# Shaping a nanobody against a bacterial 2Fe-2S ferredoxin

The starting design is a 126-residue nanobody modelled against a helical patch and adjoining loop of a bacterial 2Fe-2S ferredoxin. Every structure and binding outcome here comes from computer prediction, not measurement.

Target sequence: MSDAPEMAPYARHVFLCTGAYCDPLGKAKRLYHLLGQCLGELGEYDNPERVKRGLTPCLGVCYNGPLLVVYPEGIWYHSVDEALLWRIVEEHLRGGQPVEEYVFHRLCSREVCKEE

Starting nanobody: QVQLQESGGGLVQAGGSLRLSCAASERLSSIFLVGWFRQGPGKEREFAAAIYLYSGSTYYADSVKGRFTISRDNDKNTVYLQMNSLKPDDTAVYYCAAIDLLRGGRRDDPSDYDYWGQGTQVTVSS

Predicted starting complex, target first:
Amino acid sequence: MSDAPEMAPYARHVFLCTGAYCDPLGKAKRLYHLLGQCLGELGEYDNPERVKRGLTPCLGVCYNGPLLVVYPEGIWYHSVDEALLWRIVEEHLRGGQPVEEYVFHRLCSREVCKEE
Amino acid sequence: QVQLQESGGGLVQAGGSLRLSCAASERLSSIFLVGWFRQGPGKEREFAAAIYLYSGSTYYADSVKGRFTISRDNDKNTVYLQMNSLKPDDTAVYYCAAIDLLRGGRRDDPSDYDYWGQGTQVTVSS
Repeated sequence: MSDAPEMAPYARHVFLCTGAYCDPLGKAKRLYHLLGQCLGELGEYDNPERVKRGLTPCLGVCYNGPLLVVYPEGIWYHSVDEALLWRIVEEHLRGGQPVEEYVFHRLCSREVCKEE
Repeated sequence: QVQLQESGGGLVQAGGSLRLSCAASERLSSIFLVGWFRQGPGKEREFAAAIYLYSGSTYYADSVKGRFTISRDNDKNTVYLQMNSLKPDDTAVYYCAAIDLLRGGRRDDPSDYDYWGQGTQVTVSS
């Protein structure tokens, strides 16, 4: 038996930035709590489509925060507030359709992102 | 279990307006998403408009954007589709559909919708 932790299957991980520059008004902890409420059963441990959430220090981009990143898609949101958080949960996390007007970056592999 | 009842269809001249209503049997707060779909003669059912009932965010198919407006009245448990500047190509049976709050789904894919109304005919004469 390994000493490694065990983890149940899950679908996505959402990170909120708490860095001083991207969250100067200290909103990220409240948004983190609200995200848990918005997720409801989508956040439950035994759901194989579970969305995990986390707070994180500076993500290296500290403009127009709070920032929110969705993995594994690698989709980055800016200017996250309570209203946008609900839209992200409804449209992206439950509906598979990102809130495009607040997306500022999409992570992709080198192979997928090759020009031409 | 959500039951949906459409009303407001009919015959209208091109350039005219109609307002469709979709009355829900339960509070709108128990519904995730309401969409309007339409099916013209010999065509497949296509997305027209949707509203996410918590946030109030709205989306429209390109063919109706700027002419149609989806809205809701939580006190009446009703979602509306205001259709302006109607064209003969808008002639179709219009269906109201809903996704339950505890589910999710794509706004523009009819296969993701759990509950459907009976449909109401809209005919736009030239």

Numbering runs sequentially along each chain, rather than by an antibody scheme, and all substitutions are in the nanobody.

Of its three binding loops, CDR2 lies along the target helix bearing Trp86, Arg87, Glu90 and Glu91, hydrogen bonding through Tyr54, Ser55, Ser57 and Tyr59. CDR3 reaches the target's Glu41, Arg94 and Gln97, while Phe32 of CDR1 rests against the target's Glu90 and Arg94.

## The helix face and neighbouring loop

What happens in step 1, with serine 57 to valine and tyrosine 59 to tryptophan?

Result: Predicted affinity falls. Both original side chains hydrogen bond to the target's Arg87 and Glu91, and the variant cannot be placed with confidence. Neither replacement has a hydroxyl, which can both donate and accept hydrogen bonds and so probably suits these oppositely charged partners.

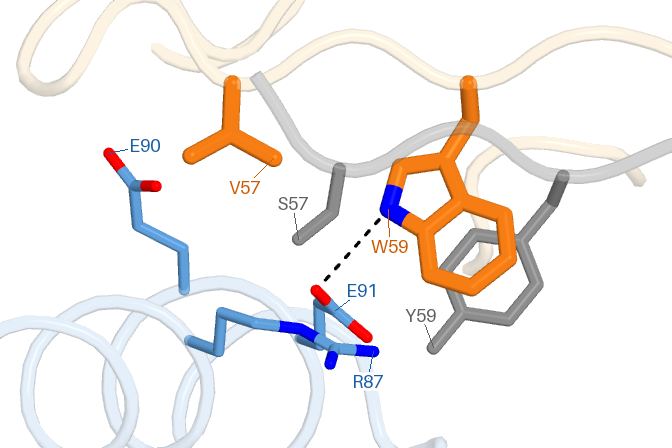
Tyrosine 59 to tryptophan and serine 57 to valine near the target's Arg87, Glu90 and Glu91, with old side chains gray, new ones orange and target residues blue. These views use one predicted model apiece and draw its polar contacts as dashes; some don't hold up in repeat predictions, and the text doesn't count them.

How does glycine 104 to leucine fare in step 2?

Result: It is predicted to be highly damaging. Gly104 only grazes the target's Arg94, yet with leucine no reliable pose emerges. CDR3 may need glycine's small size or backbone freedom here.

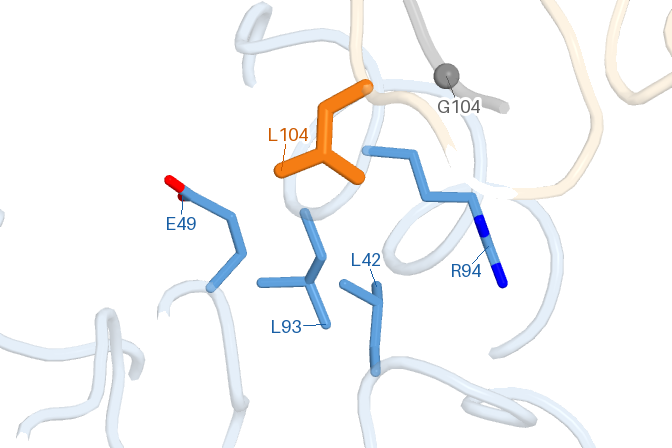
Glycine 104 to leucine near the target's Leu42, Glu49, Leu93 and Arg94.

What comes of serine 55 to valine with tyrosine 59 to leucine in step 3?

Result: The variant scores far below the starting design, and its placement is uncertain. Ser55 hydrogen bonds to the target's Glu90, and Tyr59 to its Arg87 and Glu91. Hydrocarbon side chains cannot supply these bonds, which plausibly explains the decline.

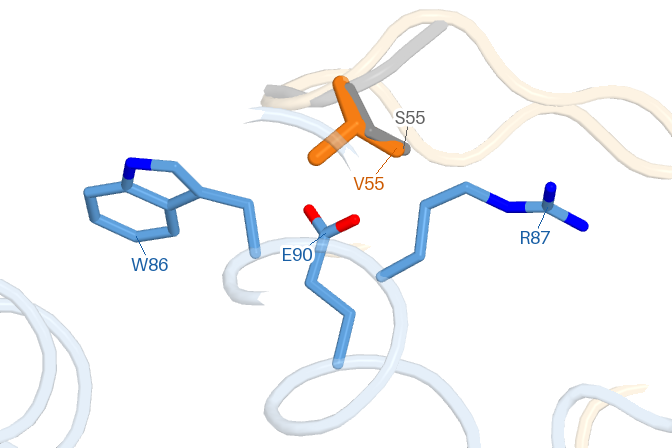
Serine 55 to valine, overlaid on the earlier pose, near the target's Trp86, Arg87 and Glu90.

What does leucine 53 to glutamine do in step 4?

Result: It is predicted to be advantageous, and this variant becomes the best design so far. Either residue only brushes the target's Glu90, though nearby Ser55 now packs against the target's Arg87. A polar amide may suit this charged neighbourhood better than leucine, but the contacts explain little.

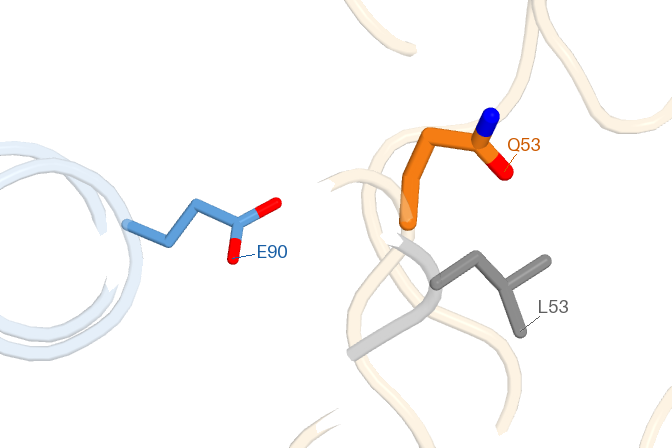
Leucine 53 to glutamine beside the target's Glu90.

Step 5 takes arginine 106 to tyrosine. What follows?

Result: This is a much poorer predicted binder than the step 4 design. Arginine lies against the target's Gln97, whereas tyrosine covers its Gly95 and Gly96 too. The broader contact does not account for the decline; losing a flexible positive side chain near an acidic surface may matter more.

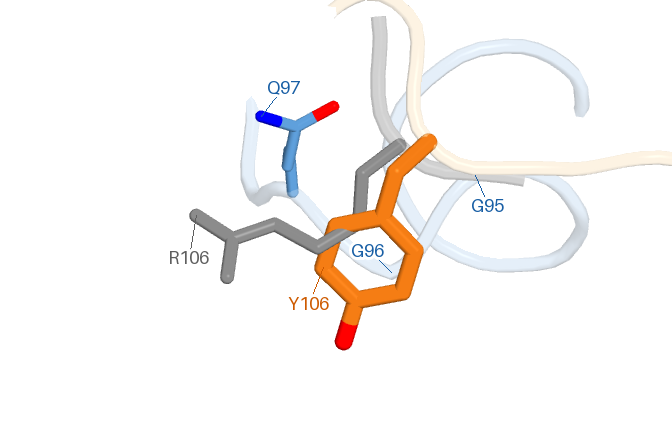
Arginine 106 to tyrosine by the target's Gly95, Gly96 and Gln97.

What happens when step 6 combines serine 55 to proline, tyrosine 59 to arginine, arginine 103 to serine and glycine 105 to isoleucine?

Result: Predicted affinity falls sharply, and no dependable pose is found. Before substitution, Ser55 bonds to the target's Glu90, Tyr59 to its Arg87 and Glu91, and Gly105 to its Arg94 backbone, while Arg103 hardly makes contact. Proline lacks both a hydroxyl and a backbone NH, and isoleucine could strain CDR3, but no single cause is isolated.

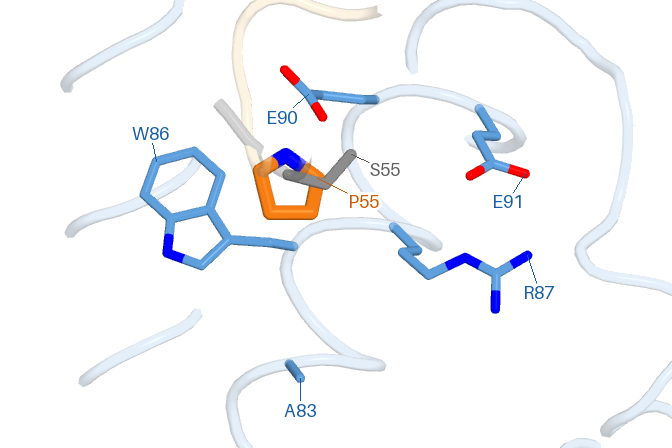
Serine 55 to proline, overlaid on the earlier pose, near the target's Trp86, Arg87, Glu90 and Glu91.

## Around the target's tryptophan and glutamates

How does step 7 fare with tyrosine 52 to histidine, tyrosine 54 to arginine, tyrosine 59 to phenylalanine and arginine 106 to tyrosine?

Result: It scores far below the best design so far, with no trustworthy placement. The three original tyrosines together cover the target's Trp86, Glu90 and Glu91, and phenylalanine lacks Tyr59's bonding hydroxyl. Tyrosine at 106, beside the target's Gln97, is already predicted to be damaging alone, so the others cannot be judged individually.

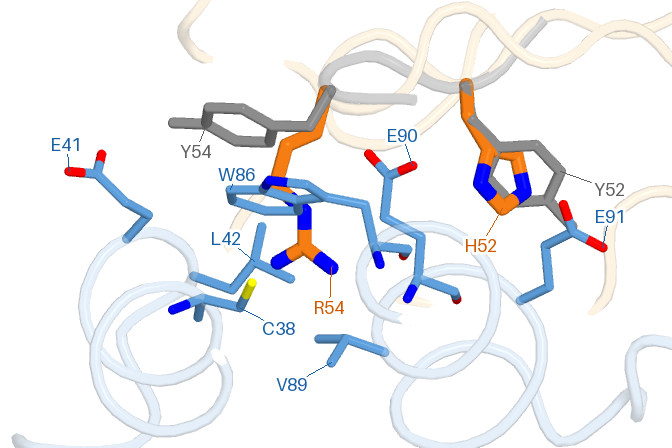
Tyrosine 54 to arginine and tyrosine 52 to histidine, overlaid on the earlier pose, near the target's Glu41, Trp86, Glu90 and Glu91.

And tyrosine 54 to arginine with leucine 102 to arginine, in step 8?

Result: Predicted affinity rises, and both substitutions are carried forward. Arg54 preserves tyrosine's packing against the target's Trp86 and Glu90 and its backbone bond to Glu90. Position 102 goes from skimming the target's Arg94 to hydrogen bonding with it through the nanobody backbone, and Leu101 now meets the target's Leu42. Added positive charge plausibly suits the nearby glutamates, though the two arginines' contributions cannot be separated.

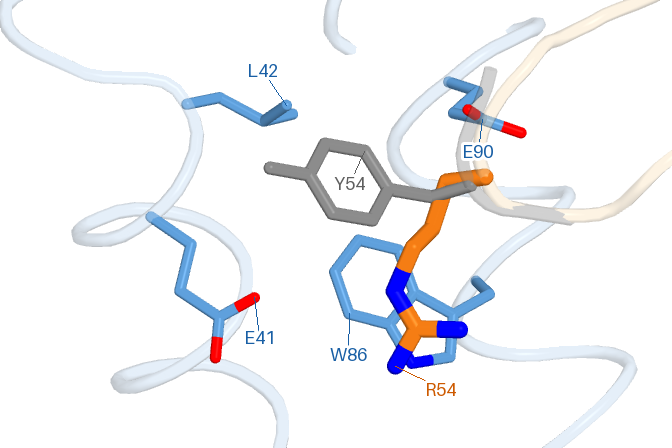
Tyrosine 54 to arginine among the target's Glu41, Leu42, Trp86 and Glu90.

What is the effect in step 9 of phenylalanine 32 to isoleucine, arginine 54 to lysine, tyrosine 59 to phenylalanine and leucine 101 to glutamate?

Result: The combination is a poorer predicted binder than the step 8 design. Ile32 and Lys54 keep their predecessors' contacts. Phe59 still leans on the target's Glu91 but cannot hydrogen bond to it or to Arg87, and glutamate at 101 gives up packing with the target's Leu42. Ser57 and Arg102 also lose bonds, to the target's Glu91 and Arg94 respectively. These losses probably outweigh Arg102's new contact with the target's Glu41.

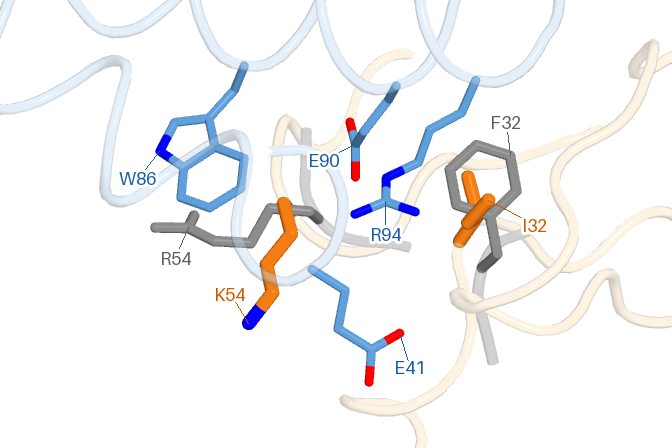
Arginine 54 to lysine and phenylalanine 32 to isoleucine near the target's Glu41, Trp86, Glu90 and Arg94.

Step 10 brings tyrosine 52 to glutamine, arginine 54 to asparagine, serine 55 to proline and arginine 106 to threonine. How does it do?

Result: The set is predicted to be severely damaging, and the nanobody's position becomes unclear. The three original CDR2 residues all engage the target's Glu90, and Arg106 lies on its Gln97. Removing a ring, a hydroxyl and two positive charges together may leave too little to hold this surface.

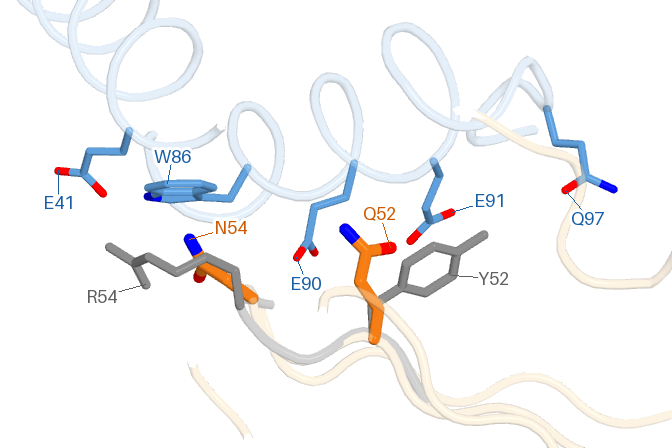
Arginine 54 to asparagine and tyrosine 52 to glutamine, overlaid on the earlier pose, near the target's Glu41, Trp86, Glu90 and Glu91.

## The interface rim and its charged contacts

What comes of isoleucine 31 to threonine, leucine 33 to valine, aspartate 108 to asparagine and aspartate 112 to serine in step 11?

Result: The variant scores above the step 8 design and replaces it as the best so far. Thr31 reaches the target's Leu42, unlike isoleucine, and Asn108 keeps aspartate's hydrogen bond to the target's Gln97. Positions 33 and 112 make no lasting contact before or after.

Elsewhere, Arg54 trades its backbone bond to the target's Glu90 for a salt bridge. Leu101 and Arg102 gain packing on the target's Glu90 and Leu42 respectively, while Phe32 loses its contacts. Shedding two negative charges may help against an acidic patch, but the credit belongs to the group.

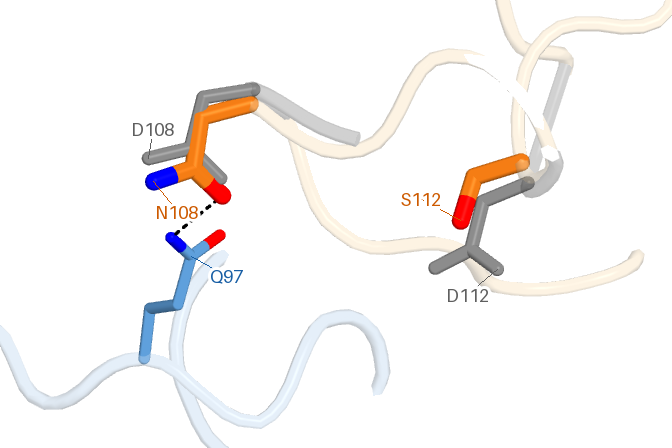
Aspartate 108 to asparagine and aspartate 112 to serine, with the target's Gln97.

What does serine 57 to glutamate do in step 12?

Result: Predicted affinity falls steeply. Ser57 hydrogen bonds to the target's Arg87, and although glutamate could in principle pair with that arginine, no convincing pose is obtained. The longer, negative side chain may be crowded, or repelled by the target's Glu91.

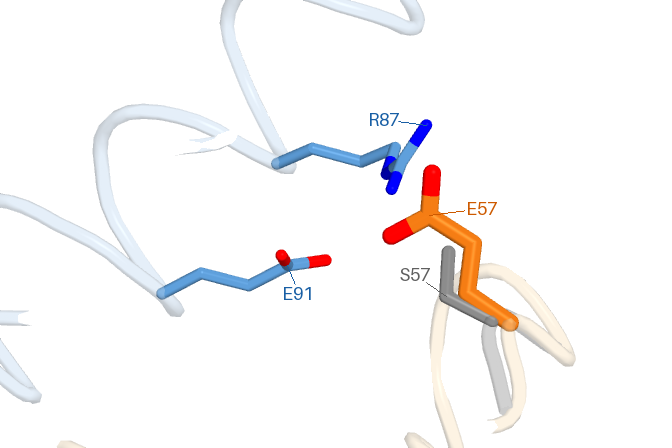
Serine 57 to glutamate, overlaid on the earlier pose, near the target's Arg87 and Glu91.

How does arginine 107 to leucine fare in step 13?

Result: It scores below the best design so far. Arg107 forms a salt bridge with the target's Glu91, and both packs against and makes a backbone bond to its Gln97. Leucine holds no stable contact, and the bonds from Arg102 and Gly105 to the target's Arg94 vanish too. CDR2 gains bonds to Glu91, but Tyr59 loses its bond to the target's Arg87. Arginine's reach and charge appear to anchor CDR3.

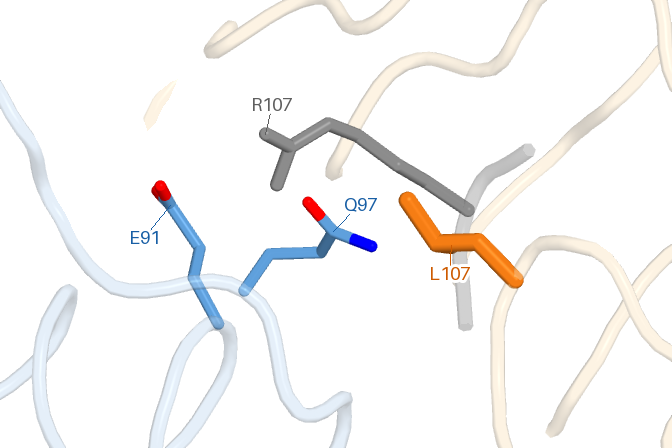
Arginine 107 to leucine near the target's Glu91 and Gln97.

What follows in step 14 from arginine 102 to glutamine, glycine 104 to histidine, glycine 105 to lysine and arginine 106 to histidine?

Result: This is a far poorer predicted binder, despite new contacts. His104 bonds to the target's Glu49 and Arg94 backbone, Lys105 retains glycine's backbone bond, and His106 bonds to the target's Gln97 instead of Gly96. However, Gln102 loses arginine's hold on the target's Leu42 and Arg94, Thr31 leaves Leu42, and Arg54 loses a salt bridge that the best design so far makes with the target's Glu41. Those losses, or strain from replacing both glycines, may dominate.

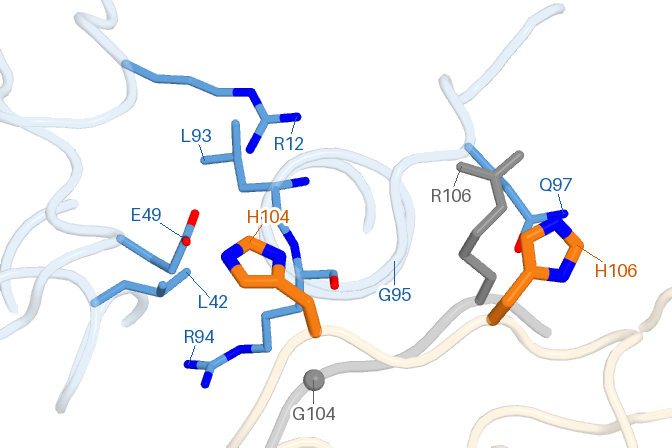
Arginine 106 to histidine and glycine 104 to histidine near the target's Glu49, Arg94, Gly95 and Gln97.

What about serine 55 to tryptophan with arginine 106 to alanine, in step 15?

Result: The pair is predicted to be strongly damaging, leaving the binding arrangement unresolved. Ser55 sits against the target's Arg87, where a bulky ring may not fit. Alanine is probably too short to replace Arg106, which bonds to the target's Gly96 backbone and packs against its Gln97.

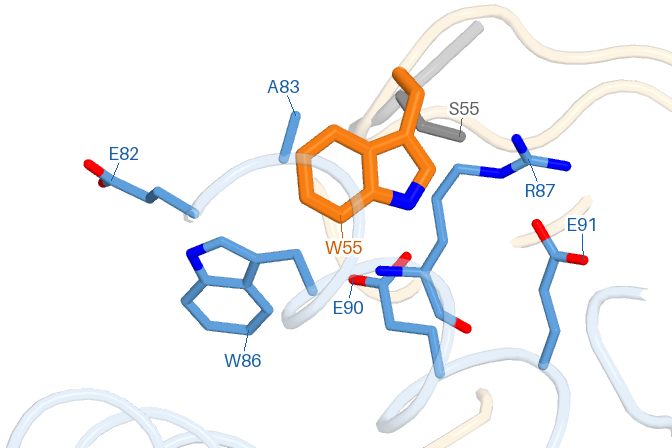
Serine 55 to tryptophan, overlaid on the earlier pose, near the target's Trp86, Arg87, Glu90 and Glu91.

How do serine 30 to threonine and arginine 107 to glutamine perform in step 16?

Result: Predicted affinity falls. Position 30 stays marginal, while Gln107 only skims the target's Gly95 and Gln97 and lacks the salt bridge to Glu91. Arg106 loses its contacts, and Tyr59 again loses its bond to the target's Arg87. The resemblance to step 13 suggests that polarity alone cannot replace arginine at 107.

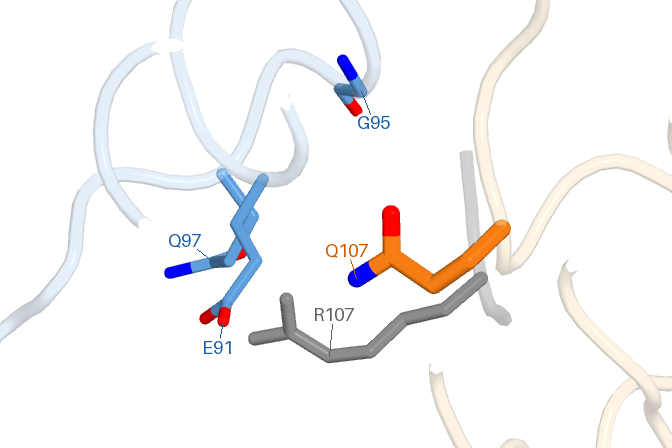
Arginine 107 to glutamine near the target's Glu91, Gly95 and Gln97.

What happens in step 17, with threonine 31 to isoleucine and arginine 54 to histidine?

Result: The variant scores below the best design so far. Restoring isoleucine removes position 31's contact with the target's Leu42. His54 hydrogen bonds to the target's Trp86 and, through its backbone, to Glu90, but lacks arginine's salt bridges to Glu41 and Glu90. Arg107's salt bridge also disappears. Regained contacts at Phe32 and Ser55 apparently do not compensate.

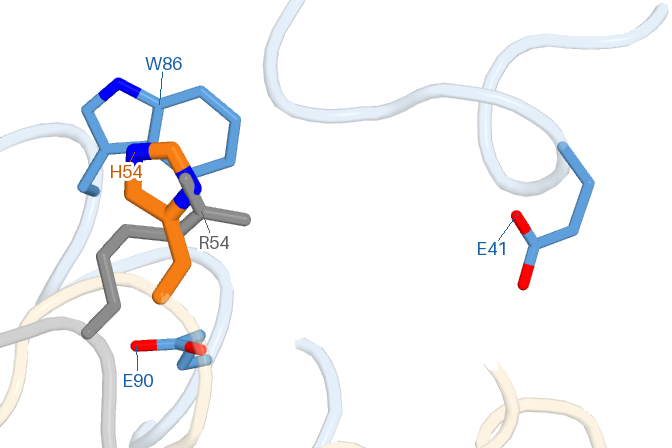
Arginine 54 to histidine beside the target's Glu41, Trp86 and Glu90.

## What the target wants from a binder

The best design overall comes from step 11 and carries Thr31, Val33, Gln53, Arg54, Arg102, Asn108 and Ser112. It is a far better predicted binder than the start, with a moderately confident modelled interface.

Final nanobody: QVQLQESGGGLVQAGGSLRLSCAASERLSSTFVVGWFRQGPGKEREFAAAIYQRSGSTYYADSVKGRFTISRDNDKNTVYLQMNSLKPDDTAVYYCAAIDLRRGGRRNDPSSYDYWGQGTQVTVSS

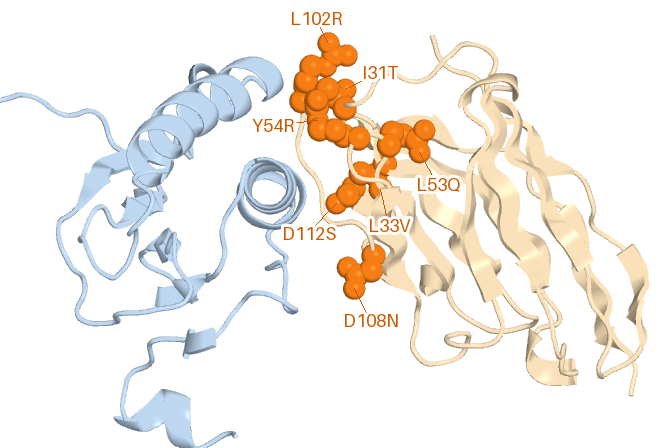
The whole final complex, with the target pale blue, the nanobody pale orange and side chains that differ from the start as orange spheres.

The predictions favor long, positive side chains facing the target's glutamates: Arg54 bridging Glu41 and Glu90 while resting on Trp86, and Arg107 bridging Glu91. Along the target's Arg87 and Glu91, they favor small serines at 55 and 57 and tyrosines at 52 and 59, although only 57 is tested alone.

In the favored design, the backbones of Leu101, Arg102 and Gly105 hold the target's Arg94, while Arg106, Arg107 and Asn108 engage its Gln97. Thr31 and Arg102 cover the target's Leu42. Glutamine is preferred to leucine at 53, and fewer acidic residues at the rim may help.

The predictions argue against bulk at Gly104, glutamate at 57, stripping the CDR2 hydroxyls, and replacing Arg106 or Arg107. Extra contacts alone are not enough: the favored design keeps its charge pairing and backbone hydrogen bonds together.